# Designing a minibinder for a YgiT-type zinc finger protein

The target was a YgiT-type zinc finger protein from Paenibacillus.

Target sequence: MENFVPIKCFQCGAHNLLKVNWFYRDKDGTLISDKIPAYECQNCGEHTFTRESHAASEAAYKAYTEKSNMR

Starting binder: NRLREEILKDLRDYFGIDEKFLSSIGKIIRDGDYVKFEAVYNLNDKPVRMRFAFDVKEKEIVGFAPEDSKYVFSFFELLSENQ

All structures and effects described here were computed from modelled interfaces rather than measured.

## The binder's strands and second helix

The predicted interface for R51Y+F64W+P66I was about as good as that of the starting design, which remained the running best. Binder Trp64 kept the backbone hydrogen bond to target Phe49 and also reached target Arg51. However, binder Tyr51 lost arginine's hydrogen bond to target Gln11, and Ile66 lost proline's contact with target Phe49. Gains and losses may have cancelled.

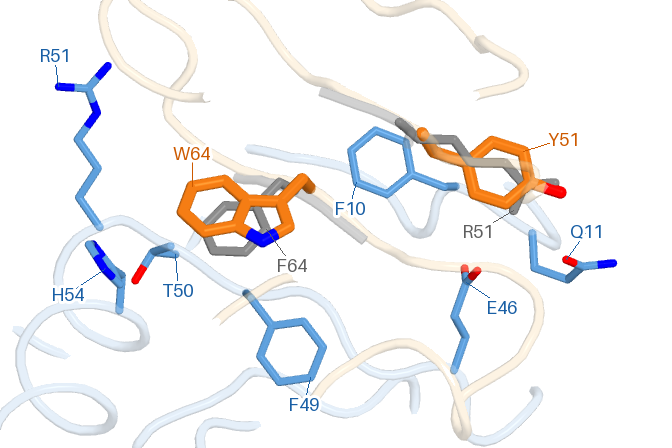
F64W and R51Y near target Phe10, Gln11 and Phe49, with old side chains gray, new ones orange and target residues blue. The close-ups each come from a single predicted structure, whose polar contacts are dashed; only those that persist from model to model count as bonds in the text.

The complex bearing F15G+F76V+E81V was predicted to be far looser than with the running best, and no reliable pose emerged. Binder Phe15 had rested on target His54, Phe76 on target Trp22, Tyr24, Phe49 and Ser57, and Glu81 had hydrogen-bonded to target Tyr61. Removing two rings probably left too much surface uncovered.

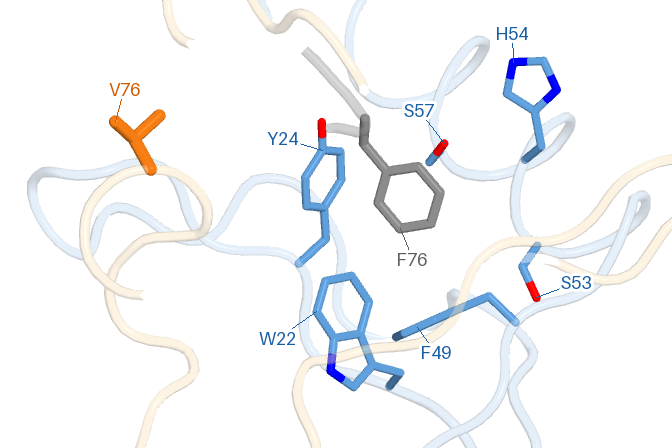
F76V laid onto the earlier pose, near target Trp22, Tyr24 and Phe49.

The modelled interaction of S74T+E81V+Q83D lost strength against the running best. Binder Val81 could not keep the hydrogen bond to target Tyr61, and Asp83 replaced a neutral contact with a negative charge beside target Glu58, a plausible source of repulsion. Thr74 only grazed target Lys27.

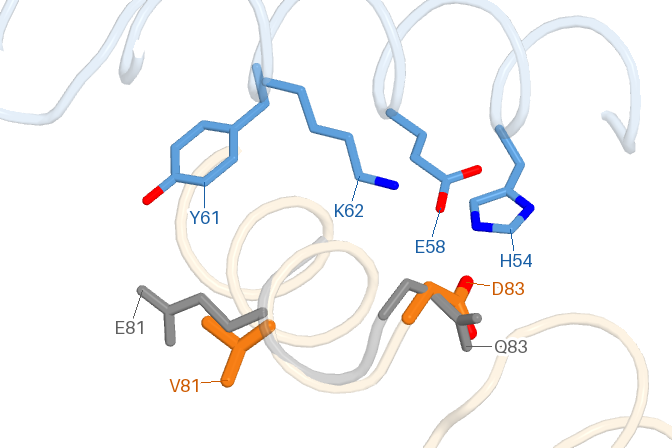
Q83D and E81V near target Glu58 and Tyr61.

Grafting F52L+E60M+F73M onto the running best greatly loosened its predicted grip. Binder Met73 lost the ring's contact with target Ile32. Met60 still lay against target Arg51 but offered no complementary charge. Position 52 hardly met the target before or after, so any cost there may have arisen within the binder's fold.

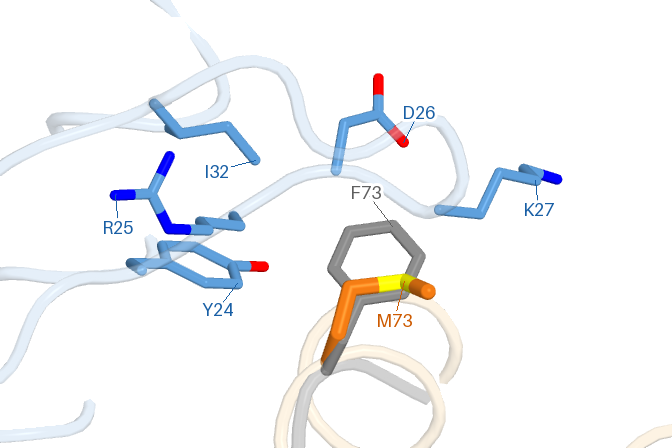
F73M near target Tyr24, Asp26, Lys27 and Ile32.

After R51L+I61A+F76M, the binder showed a large loss in predicted affinity and could not be placed with confidence. Leucine could not reproduce binder Arg51's hydrogen bond to target Gln11, and flexible methionine may have suited the target's aromatic patch less than Phe76 had. Binder Ile61 had made only marginal contact.

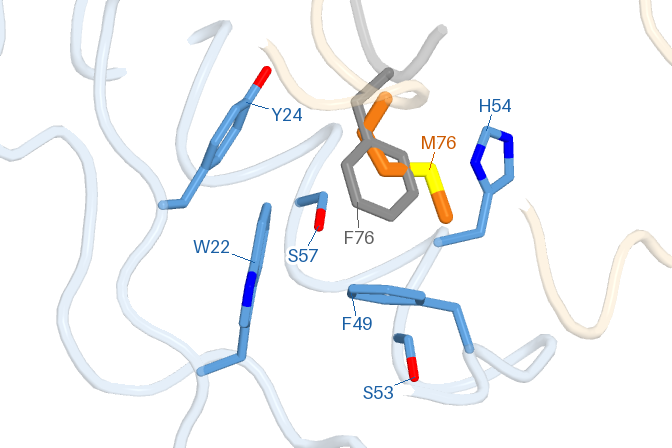
F76M near target Trp22, Tyr24 and Phe49.

Modelling placed E60D+F64T+F73I far below the running best, without a dependable pose. Binder Phe64 had lain against target Phe49, Thr50 and His54, Phe73 against target Tyr24 and nearby residues, and Glu60 against target Arg51. Shrinking all three side chains probably weakened several contacts at once.

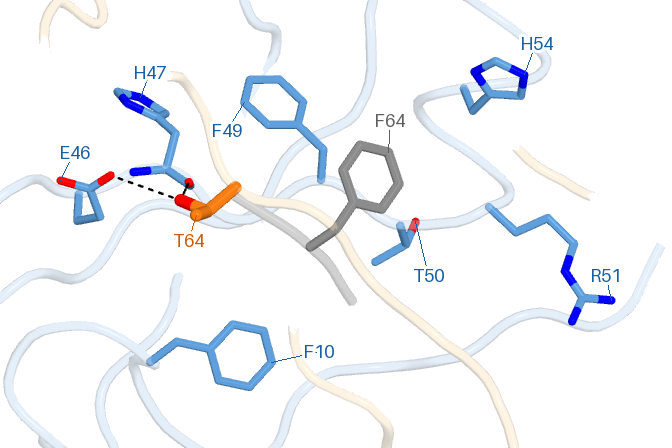
F64T near target Phe49, Thr50 and His54.

## Along the target's helix

The predicted interface for Y14F+G63S+S80F was better, and this candidate became the running best. Binder Ser80 had touched only target Tyr61, whereas Phe80 spanned target Tyr24, His54, Ser57, Glu58 and Tyr61. Ser63 met target Phe4, while Phe14 kept tyrosine's packing without its hydrogen bond. The broad coverage by Phe80 was a plausible cause, although no candidate isolated it.

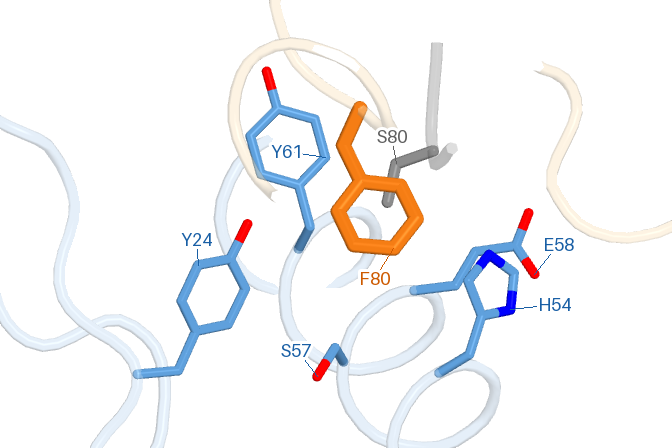
S80F near target Tyr24, His54, Ser57, Glu58 and Tyr61.

The complex bearing F14Y+S63G+E81L was predicted to be looser than with the new running best. Binder Tyr14 regained its hydrogen bond to the backbone of target Arg51, but Gly63 lost target Phe4, and Leu81 scarcely reached target Tyr61. Since Phe80 remained, at least one of these other positions appeared to matter too.

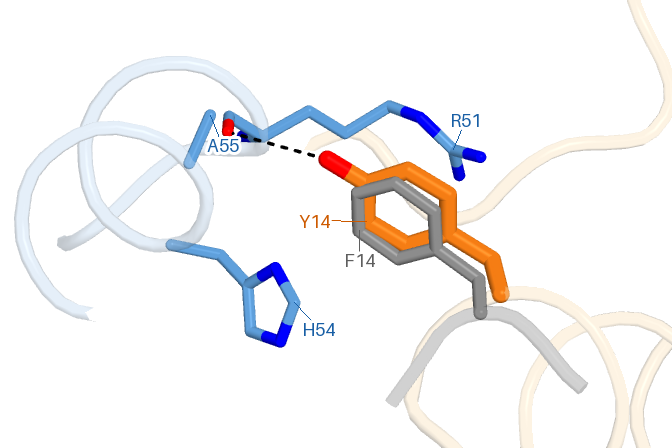
F14Y near target Arg51, His54 and Ala55.

## The aromatic patch and the paired strands

The modelled interaction of R51Y+A65I+F76H lost much strength against the running best. Binder His76 traded broad packing for a hydrogen bond to target Tyr24, and Tyr51 lost the bonds to target Phe10 and Gln11. Ile65 gained contact with target Glu46 and Thr48, apparently without compensating. A more polar ring may have been a poor match for the aromatic patch.

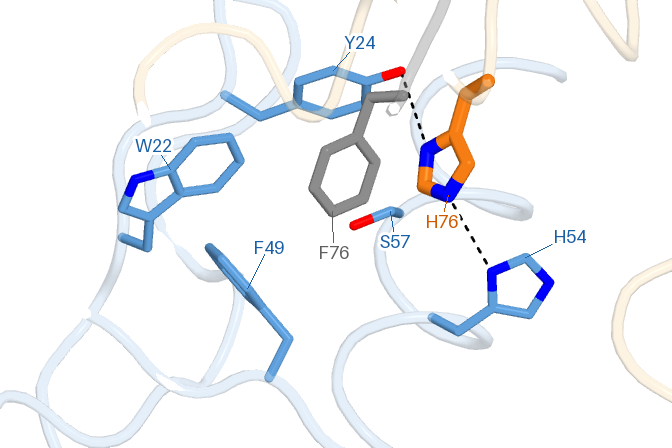
F76H near target Trp22, Tyr24 and Phe49.

Grafting Y34L+F64M+A65L onto the running best sharply loosened its predicted grip. Binder Met64 lost the backbone hydrogen bond to target Phe49, Leu34 lost target Phe4, and Leu65 lost alanine's contact with target Phe10. Backbone pairing needs close, aligned strands, and the new side chains may have disturbed that alignment.

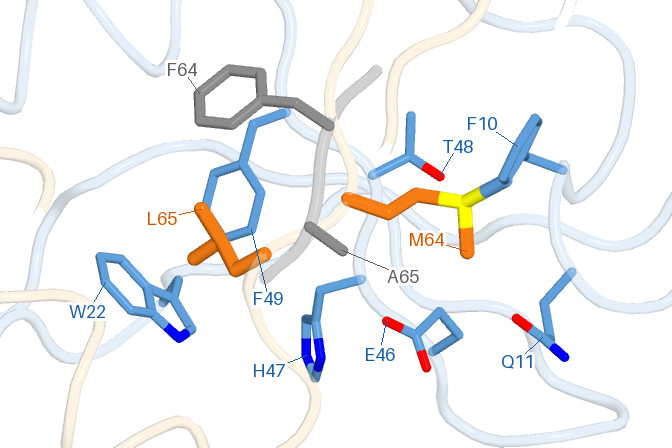
F64M and A65L near target Phe10, His47 and Phe49, with the old binder laid onto the new pose.

After E60D+S63F+E81I, predicted affinity fell far below that of the running best. The pose shifted, with binder Phe63 leaving target Phe4 and pairing with the backbone of target Phe49. Asp60 kept a salt bridge to target Arg51, but binder Asp10 lost its own, and Ile81 only brushed target Tyr61. The bulky ring at 63 may have forced the rearrangement.

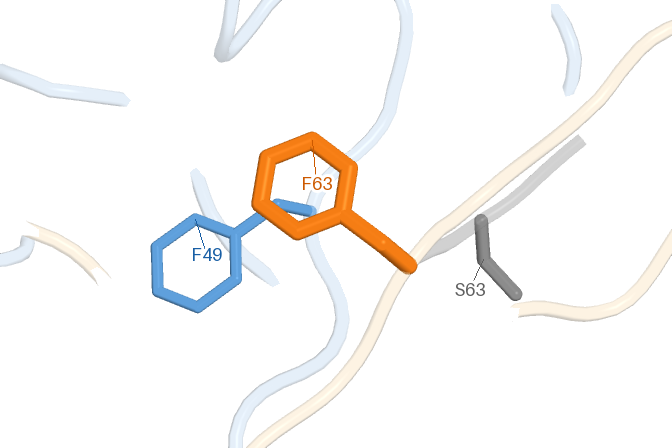
S63F beside target Phe49, with the old binder laid onto the new pose.

Modelling placed S63A+F64Y+L79Q below the running best. Binder Ala63 still touched target Phe4, and Tyr64 kept the backbone pairing but lost target Thr50. Gln79 exchanged packing against target His54 for a hydrogen bond. The added polar groups may not have repaid the cost of shedding water.

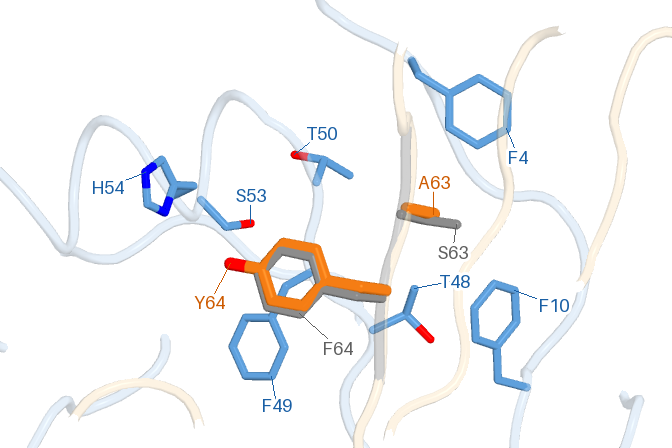
F64Y and S63A near target Phe4, Phe49, Thr50 and His54.

## Polar and charged contacts

The predicted interface for S63G+A65S+F80R was worse than that of the running best. Binder Arg80 retained only target Tyr61 from the ring's former partners, and Gly63 lost target Phe4. Ser65 added hydrogen bonds to target Glu46 and the backbone of target His47, but these apparently did not offset the lost packing.

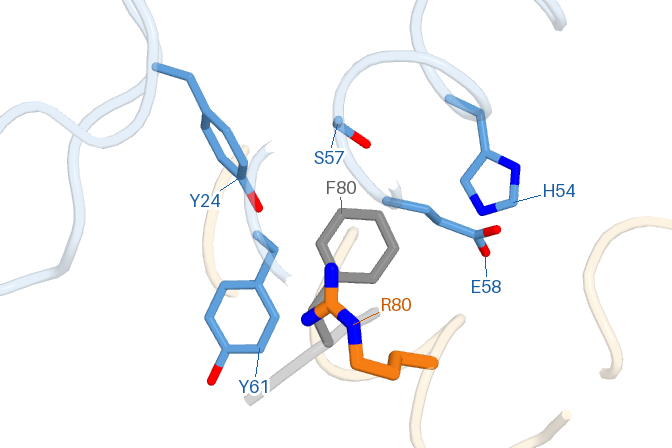
F80R near target Tyr24, His54 and Tyr61.

The complex bearing F14R+K36Q+S63E was predicted to be looser than with the running best. Binder Gln36 removed a positive charge near target Lys8, and Glu63 spread onto target Pro6, Phe10 and Thr48. However, Arg14 lost target His54 and put a like charge beside target Arg51. That repulsion, or burial of Glu63's charge, could explain the result.

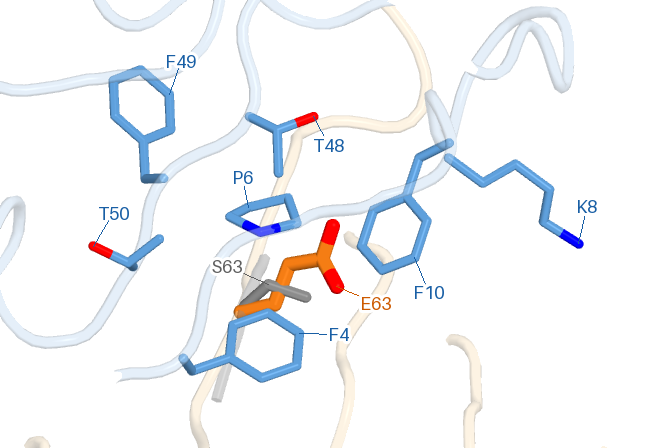
S63E near target Phe4, Pro6, Phe10 and Thr48.

The modelled interaction of F15H+R51M+E81D was far weaker than that of the running best. Binder Met51 lost the hydrogen bonds to target Phe10 and Gln11. His15 still touched target His54, although binder Leu79 no longer did, and Asp81 gained a hydrogen bond to target Tyr61. These contacts only partly explained so large a drop.

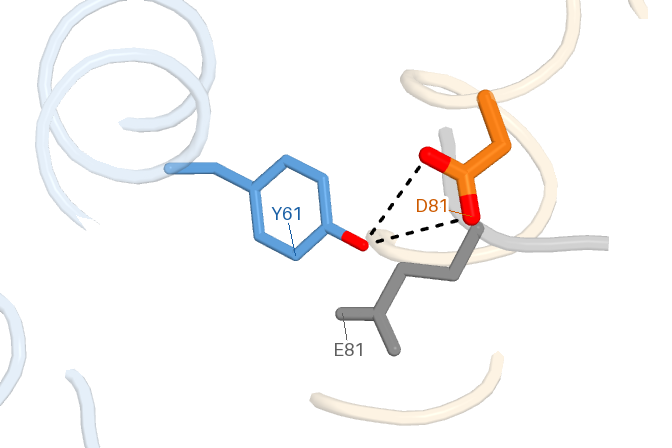
E81D beside target Tyr61, with the old binder laid onto the new pose.

## The target's N-terminal loop

Grafting K36R+V62L+V72I onto the running best improved its predicted grip, and all three substitutions were carried forward. Binder Arg36 reached target Phe10, despite remaining near positively charged target Lys8. Leu62 kept target Phe4, and Ile72 kept target Trp22 and Phe49. Slightly larger hydrophobic side chains may have filled these sites better, but individual contributions were unresolved.

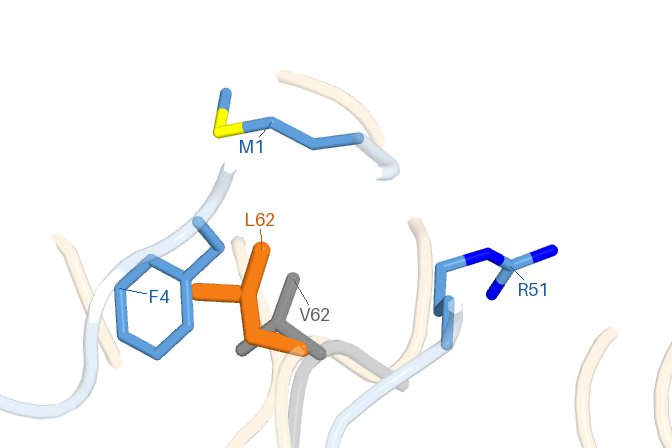
V62L near target Met1, Phe4 and Arg51.

After G26S+D31E+A53L, predicted affinity was about level with the running best, which was retained. Binder Leu53 added target Phe4 to its contact with target Phe10, while binder Arg36 lost that latter partner, possibly an even trade. Neither Ser26 nor Glu31 touched the target consistently.

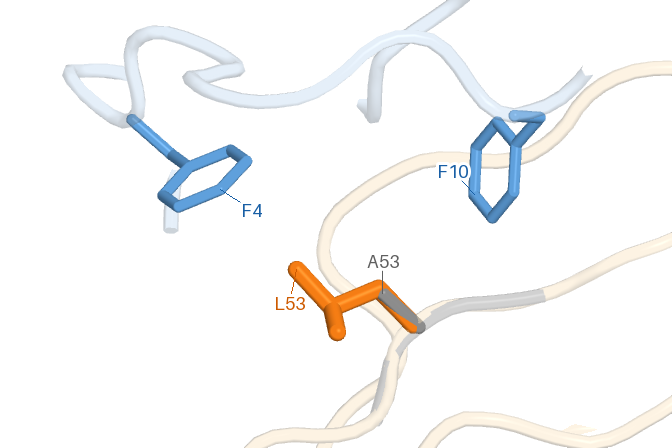
A53L near target Phe4 and Phe10.

## The whole interface

The best design overall carried Y14F+K36R+V62L+G63S+V72I+S80F. It was predicted to be far better than the start, with a confidently modelled interface.

Final binder: NRLREEILKDLRDFFGIDEKFLSSIGKIIRDGDYVRFEAVYNLNDKPVRMRFAFDVKEKEILSFAPEDSKYIFSFFELLFENQ

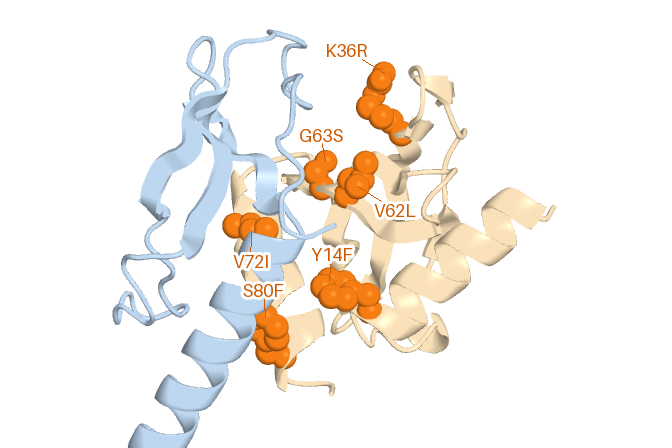
The final complex, with the target pale blue, the binder pale orange and side chains that differ from the start as orange spheres.

The predictions favored a paired strand surrounded by hydrophobic packing, although grouped substitutions left each preference an inference. Binder Phe64 paired with target Phe49, and tryptophan also seemed tolerated there. Phe76 and Ile72 covered the patch around target Trp22, while Phe14, Phe15, Leu79 and Phe80 gathered around target His54. Target Phe4 and Phe10 were well served by binder Tyr34, Arg36 and Leu62, alongside small residues at 63 and 65.

Among polar contacts, the predictions favored binder Arg51 for hydrogen bonding to target Gln11, acids at 10 and 60 facing target Arg51, and Glu81 beside target Tyr61. They disfavored candidates that made the rings at binder positions 15, 64, 73, 76 or 80 smaller or more polar, put a bulky residue at 63, or brought like charges beside target Arg51 or Glu58. New hydrogen bonds generally did not make up for lost packing.